The target is an acyl-CoA thioester hydrolase from Pedobacter.

Target sequence: MYAHETTLRVRYGETDAMGYVYHGNYAEWLEVARVELLREIGMPYTCFEELDIIMPVREMSIRYLKPAHYDELITIRTFLDQLPALRVQLRYELYNEGKELISTAQVLLVPYDRSRKRPCLPPEHFLKLLNPYFGEVVPENLLEYL

Starting minibinder sequence: MEEEVVVAEIPVPPDGGDYFPATLRIEIDDDRAPSEDELEKRLERAADSFLKVLGWSRSNSTVEIRIRKVKQ

Predicted starting complex, target first:
């Protein structure tokens, strides 16, 4: 599996009058975590754009378990539990400073080849960067034997 | 006890050649709401924020909101 961790501090503008984070502000937090995960892997969204591949979100879910508060540090752990293929599944765990789980989320992405106008596998380079975290690779050198 | 949720579907971008249902699910274990109606309004506004970040319109998205009332 691949795991990534992002930490952010809750800002005043993200909270209501009682200092609780508005539920909708989690949307940007999850996007930041996803963008930074791709950057850490070594293939940020700009690299996908150069290949004319987009990553539309098909499904998203979030469950709020406990509130977050103004000026807390929030830790977001983002996971790829399976090697991406025609679908890319991200799993999120959000923690407060007390290391309590405050929220969980999931995002399902479908890589899409704009020039061919169809869903596609993730770029080969992306899969090669991830392979050490998931075990067996579909080897390019197998094609050389055939 | 759990509340019922509303589900609807939208098409995904037409450039794909295929349309997918696009779905947003929001679930909450929250006992700080002044009323169930007020909590639902807050979650509807939250859904709008998620749809904006995703680039989806309300009319083109399946949105499911579930409020868990298991307290104490």
């Amino acid at each position: 599996m691949y795991a990534h961790e992002t930490t952010l501090r809750v800002r005043y503008g993200e909270t209501d009058a009682m200092g609780y984070v508005y539920h909708g502000n989690y949307a940007e937090w999850l996007e930041v975590a996803r963008v930074e995960l791709l950057r850490e892997i070594g293939m940020p969204y700009t690299c996908f754009e150069e290949l004319d591949i987009i990553m539309p979100v098909r499904e998203m879910s979030i469950r709020y378990l406990k509130p977050a508060h103004y000026d807390e540090l929030i830790t977001i752990r983002t996971f790829l539990d399976q090697l991406p293929a025609l679908r890319v599944q991200l799993r999120y765990e959000l923690y407060n400073e007390g290391k309590e789980l405050i929220s969980t989320a999931q995002v399902l992405l479908v890589p899409y080849d704009r020039s061919r106008k169809r869903p596609c596998l993730p770029p080969e380079h992306f899969l090669k960067l991830l392979n050490p975290y998931f075990g067996e690779v579909v080897p390019e050198n197998l094609l050389e034997y055939l | 006890m759990e509340e019922e949720v509303v589900v609807a579907e939208i098409p995904v971008p037409p450039d794909g050649g295929d349309y997918f249902p696009a779905t947003l699910r929001i679930e909450i274990d929250d006992d700080r709401a002044p009323s169930e109606d007020e909590l639902e309004k807050r979650l509807e506004r939250a859904a709008d924020s998620f749809l904006k970040v995703l680039g989806w319109s309300r009319s083109n998205s399946t949105v499911e909101i579930r409020i868990r009332k298991v307290k104490q």

All structures and outcomes described here come from computational prediction, not from measurement.

The first step, I26V, shortens an isoleucine in the binder's second strand that rests against target I62 and Y64. The mutation is predicted to impair binding, and the starting design remains the baseline. The variant cannot be placed reliably on the target, but valine may be too small to fill the same space.

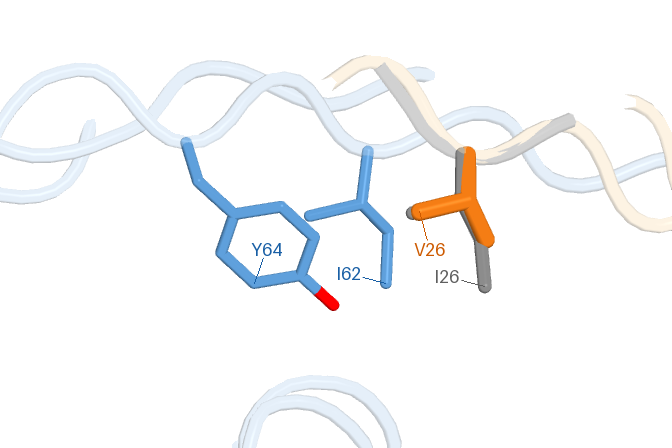
Binder mutation I26V near target I62 and Y64, with the old side chain in gray, the new one in orange and target residues in blue. Each close-up shows one of several predicted models, with close polar atoms joined by dashes; the text counts only contacts that most of the models share.

Next comes D29P/L43M. Binder D29, in the second strand, forms a salt bridge with target R63, shares a backbone hydrogen bond with Y64 and touches L65, while L43, in the binder's helix, grazes target H23. The pair is predicted to improve binding greatly and becomes the baseline. Proline, which lacks an amide hydrogen, trades the aspartate's contacts for packing against target Y64, and the methionine settles onto H23. The binder shifts, gaining hydrogen bonds from its D18 to target Y112 and from its R32 to target L65. This new seating may outweigh the lost contacts, though neither mutation can be credited alone.

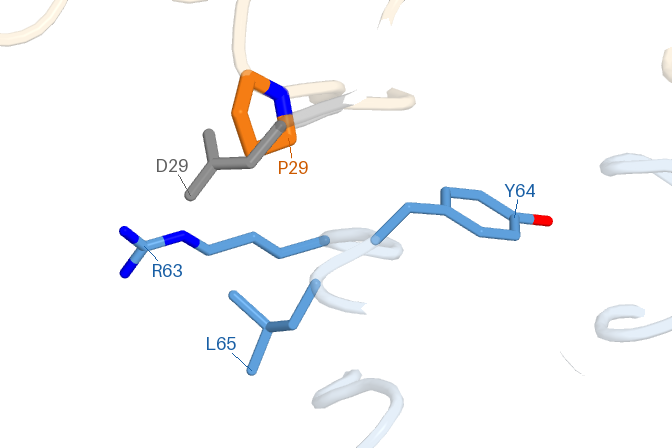
Binder mutation D29P beside target R63, Y64 and L65.

In P21Y/L24V/F50Y, the binder replaces a loop proline that brushes target R58, a strand leucine lying on M60 and I62, and a helix phenylalanine that also meets M60. The combination is predicted to be very harmful and is dropped. No dependable pose emerges; packing around target M60 may suffer when one neighbor shrinks and another gains a hydroxyl.

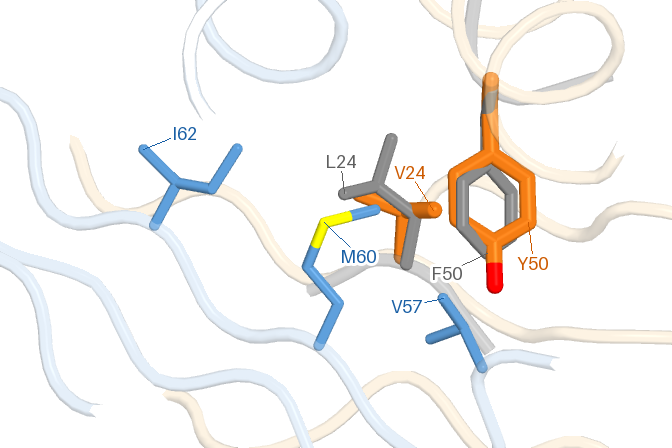
Binder mutations F50Y and L24V with target V57, M60 and I62.

L24I/R45L again alters the leucine over target M60 and I62, along with a helix arginine that leans on target Y22. It is predicted to impair binding severely, so the baseline stands. The isoleucine keeps M60 but loses I62, and binder L45 finds no lasting partner. Either branching close to the backbone at position 24 or the loss of the long arginine could be responsible.

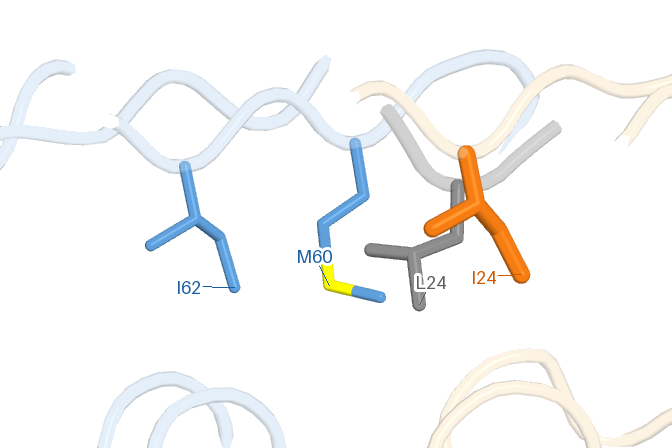
Binder mutation L24I against target M60 and I62.

D18E lengthens a binder loop residue that touches target K117 and hydrogen-bonds through its backbone to Y112. Although it preserves the charge, the mutation is predicted to be very harmful and is discarded. The modelled complex is too uncertain to show contacts, but the result suggests that side-chain geometry matters here.

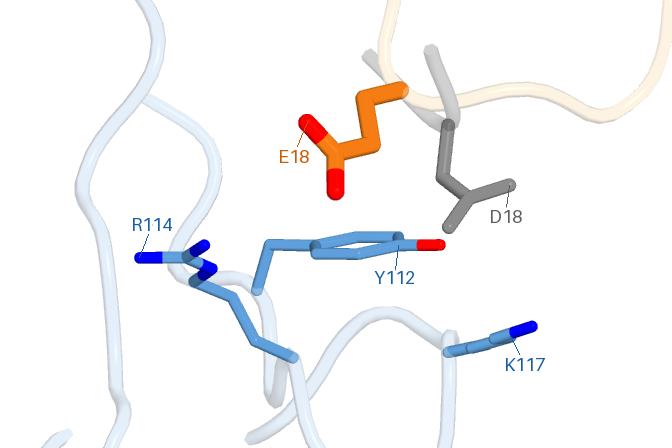
Binder mutation D18E near target Y112, R114 and K117.

F20Y/I26F/M43Q changes the binder's loop, strand and helix where they meet target V110, Y64 and H23, respectively. Together these mutations are predicted to impair binding greatly, and none is kept. Without a trustworthy structure, added bulk at positions 20 and 26 and added polarity at 43 all remain possible causes.

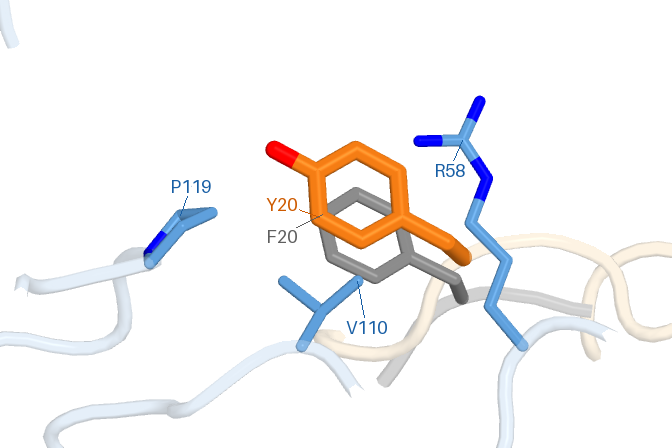
Binder mutation F20Y with target R58, V110 and P119.

R25M replaces a strand arginine that pairs with the backbone of target M60 and I62 and lies against S61. This step is predicted to be very harmful, leaving the baseline unchanged. No clear binding mode results. Since methionine could make the same backbone bonds, the arginine's charge or polarity probably contributes something its contacts do not reveal.

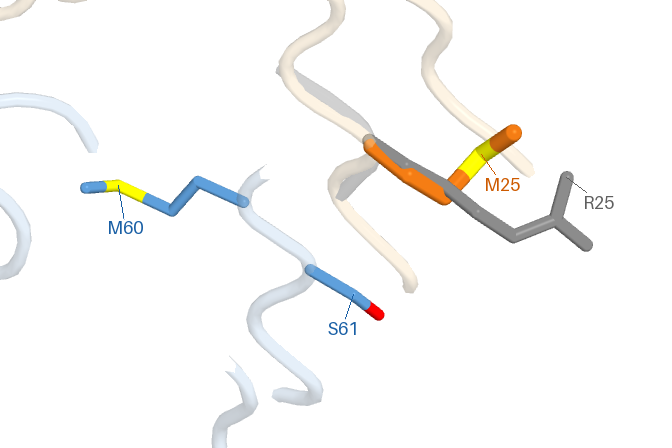
Binder mutation R25M beside target M60 and S61.

The following step, D18H/A22D/P29I, alters the loop aspartate at target Y112 and K117, a strand alanine against R58, and the proline on Y64. It is predicted to impair binding sharply and is set aside. Binder D22 gains a salt bridge to target R58, and binder I29 restores the backbone bond to target Y64, but the histidine makes no stable contact. The pose also moves, breaking the links from binder R32 to target L65 and binder R42 to target D16. The new bonds apparently cannot compensate for the lost arrangement.

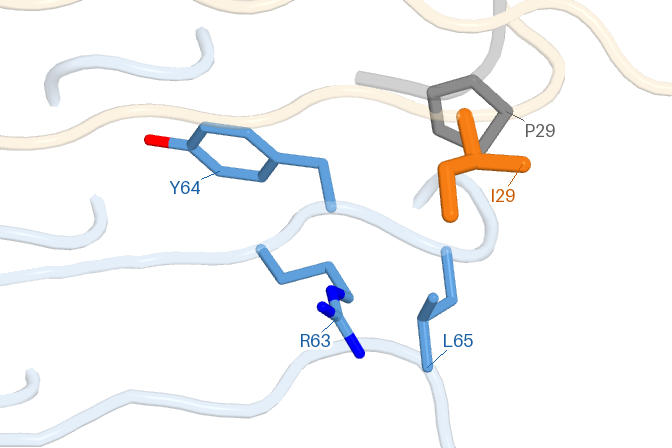
Binder mutation P29I near target R63, Y64 and L65.

D18P/R32K changes two binder loop residues, the aspartate bonded to target Y112 and the arginine bonded to the backbone of target L65. The pair is predicted to be highly harmful and is not retained. Its placement is uncertain, but proline could distort the loop, and lysine may not reproduce arginine's hydrogen bonding.

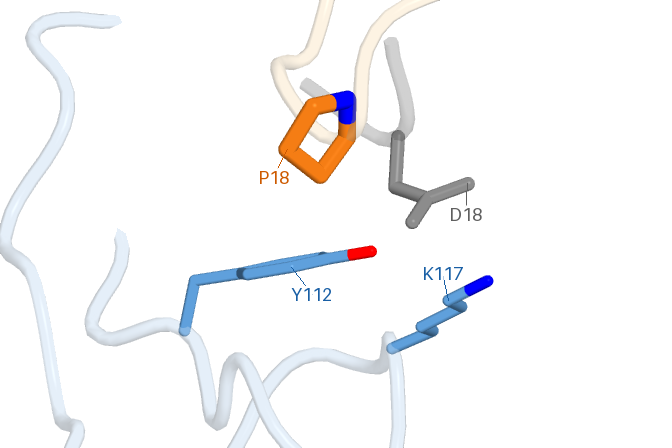
Binder mutation D18P with target Y112 and K117.

With Y19V/R32Q, the same arginine is replaced alongside a loop tyrosine that sits against target I54 and Y112. These mutations are predicted to impair binding strongly, and the baseline holds. No credible pose is available. Both side chains become shorter and may no longer reach their partners, but their effects cannot be separated.

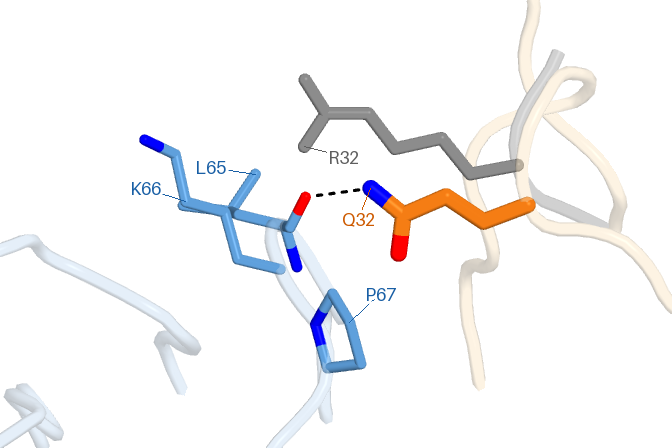
Binder mutation R32Q near target L65, K66 and P67.

P13R/G17D/R42H involves a first-strand proline and a loop glycine, neither in steady contact with the target, and a helix arginine that forms a salt bridge with target D16 and touches Y22. The set is predicted to improve binding and is carried forward. The histidine lies against target Y22 and H23 and hydrogen-bonds to both the backbone and side chain of H23, while binder M43 loses its contact there. Binder R13 and D17 still have no steady partners, although that does not rule out a contribution from them.

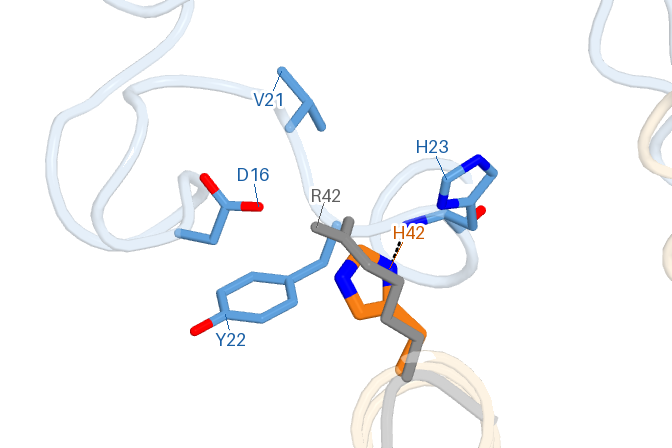
Binder mutation R42H among target D16, V21, Y22 and H23.

P21G/A22S alters adjacent binder residues at target R58, which the proline only skims and the alanine packs against. The step is predicted to be harmless but no real help, so it is not adopted. The serine hydrogen-bonds to the backbone of target V57 and R58, a gain perhaps offset by losing the bond from binder D18 to target Y112.

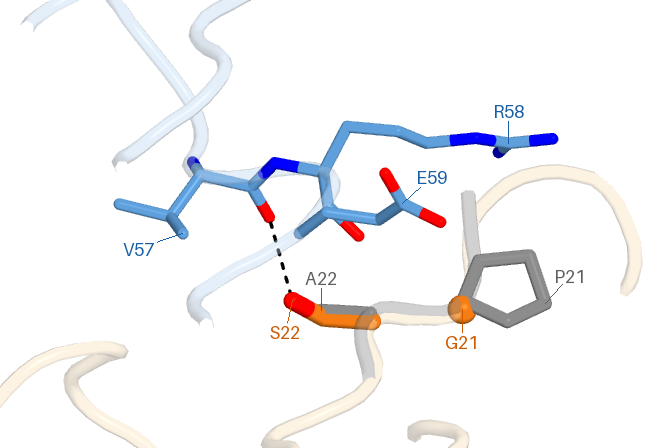
Binder mutations A22S and P21G beside target V57, R58 and E59.

H42R returns arginine to the helix in place of the histidine engaged with target Y22 and H23. The reversion is predicted to be helpful and gives the new baseline. The salt bridge to target D16 reappears, binder M43 regains target H23, and binder S49 meets target G24. Charge pairing thus seems to suit this position better than the histidine's hydrogen bonds. By implication, the earlier gain comes from P13R, G17D or both, for reasons that direct contacts do not explain.

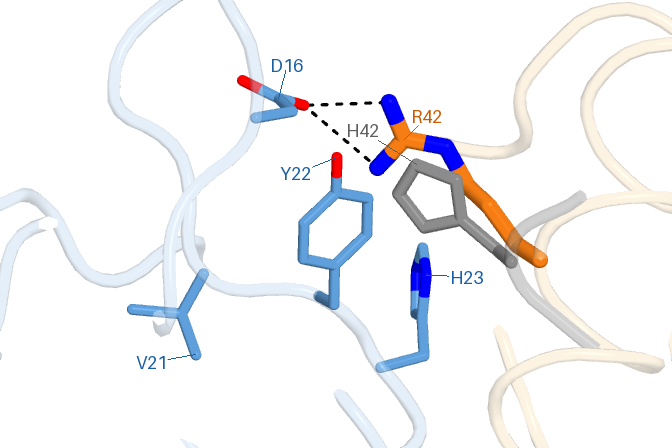
Binder mutation H42R among target D16, V21, Y22 and H23.

D18R/P21M/R25Q replaces the aspartate that bonds to target Y112 and now forms a salt bridge with K117, the proline near R58, and the arginine running along M60, S61 and I62. The trio is predicted to impair binding greatly and is rejected. Its pose is unresolved, though repulsion between binder R18 and target K117 is plausible, as is a cost from removing binder R25 again.

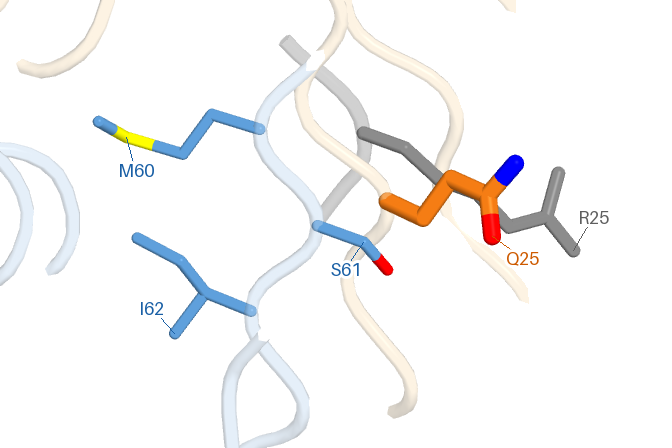
Binder mutation R25Q, overlaid on the baseline pose, with target M60, S61 and I62.

E27R reverses the charge of a strand residue that forms a salt bridge with target R63 and backbone bonds with I62 and Y64. It is predicted to leave binding essentially unchanged, and the baseline keeps its glutamate. The backbone bonds and packing persist despite the neighboring positive charges. A new salt bridge between binder R25 and target E59 may make up for the one lost.

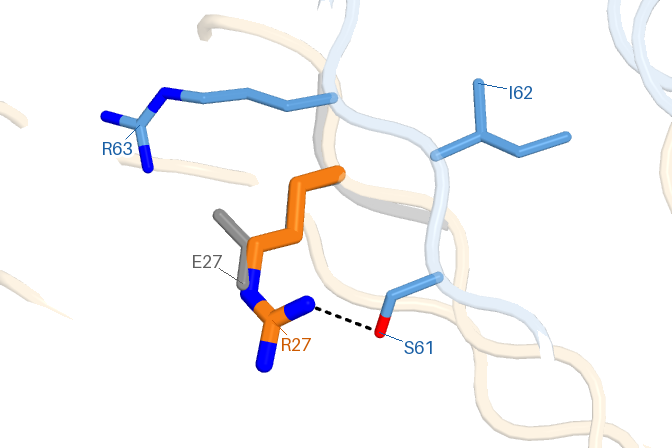
Binder mutation E27R alongside target S61, I62 and R63.

F20L/L24V shrinks the loop phenylalanine resting on target R58 and P119 and the strand leucine covering M60 and I62. The pair is predicted to be harmful and is not kept. Binder L20 scarcely reaches target R58, and binder V24 retains only target M60. Reduced packing is a likely cause, consistent with the earlier replacements of L24, although that position is never changed alone.

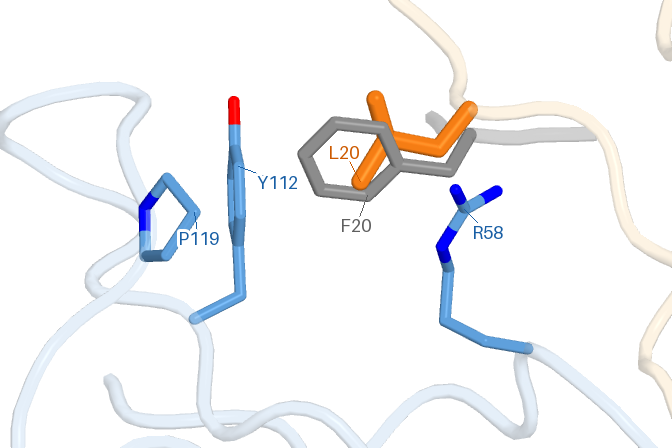
Binder mutation F20L near target R58, Y112 and P119.

The best design overall carries P13R/G17D/D29P/L43M. Its interface is modelled with confidence, and it is predicted to bind far better than the starting design.

Final sequence: MEEEVVVAEIPVRPDGDDYFPATLRIEIPDDRAPSEDELEKRMERAADSFLKVLGWSRSNSTVEIRIRKVKQ

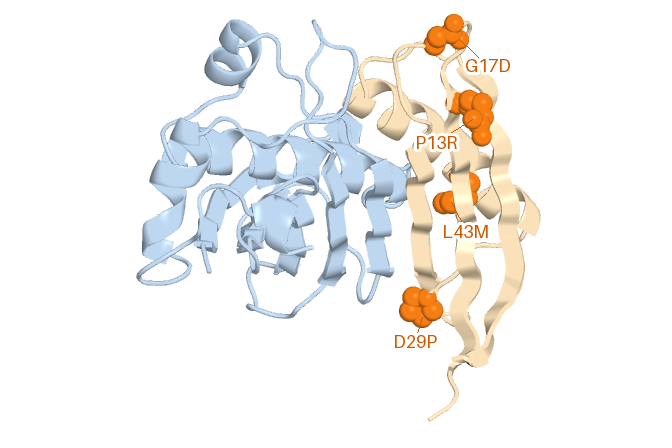
The final complex, with the target in pale blue, the binder in pale orange and side chains that differ from the start as orange spheres.

For this target, the predictions favor a binder strand whose positions 23, 25 and 27 pair with the target backbone from R58 to Y64. Along that strand they prefer arginine to methionine at 25 and isoleucine to valine at 26, while 27 tolerates either charge. Leucine at 24 appears best suited to span target M60 and I62, and proline at 29 is favored together with methionine at 43. On the binder's helix, arginine at 42, paired with target D16, is preferred to histidine. Hydrophobic binder residues F50, V53 and L54 cover target A27, V57 and M60, and binder S49 and K52 make polar contacts with target E28, though none is tested individually.

In the binder's loops, the predictions favor aspartate at 18 beside target Y112 and K117. Evidence from combined mutations also supports aromatic residues at 19 and 20, arginine at 32, and keeping the R13/D17 pair. The predictions argue against shrinking the packed side chains, assuming that conservative substitutions are safe, and adding a salt bridge or hydrogen bond at the expense of the loop contacts flanking the strand.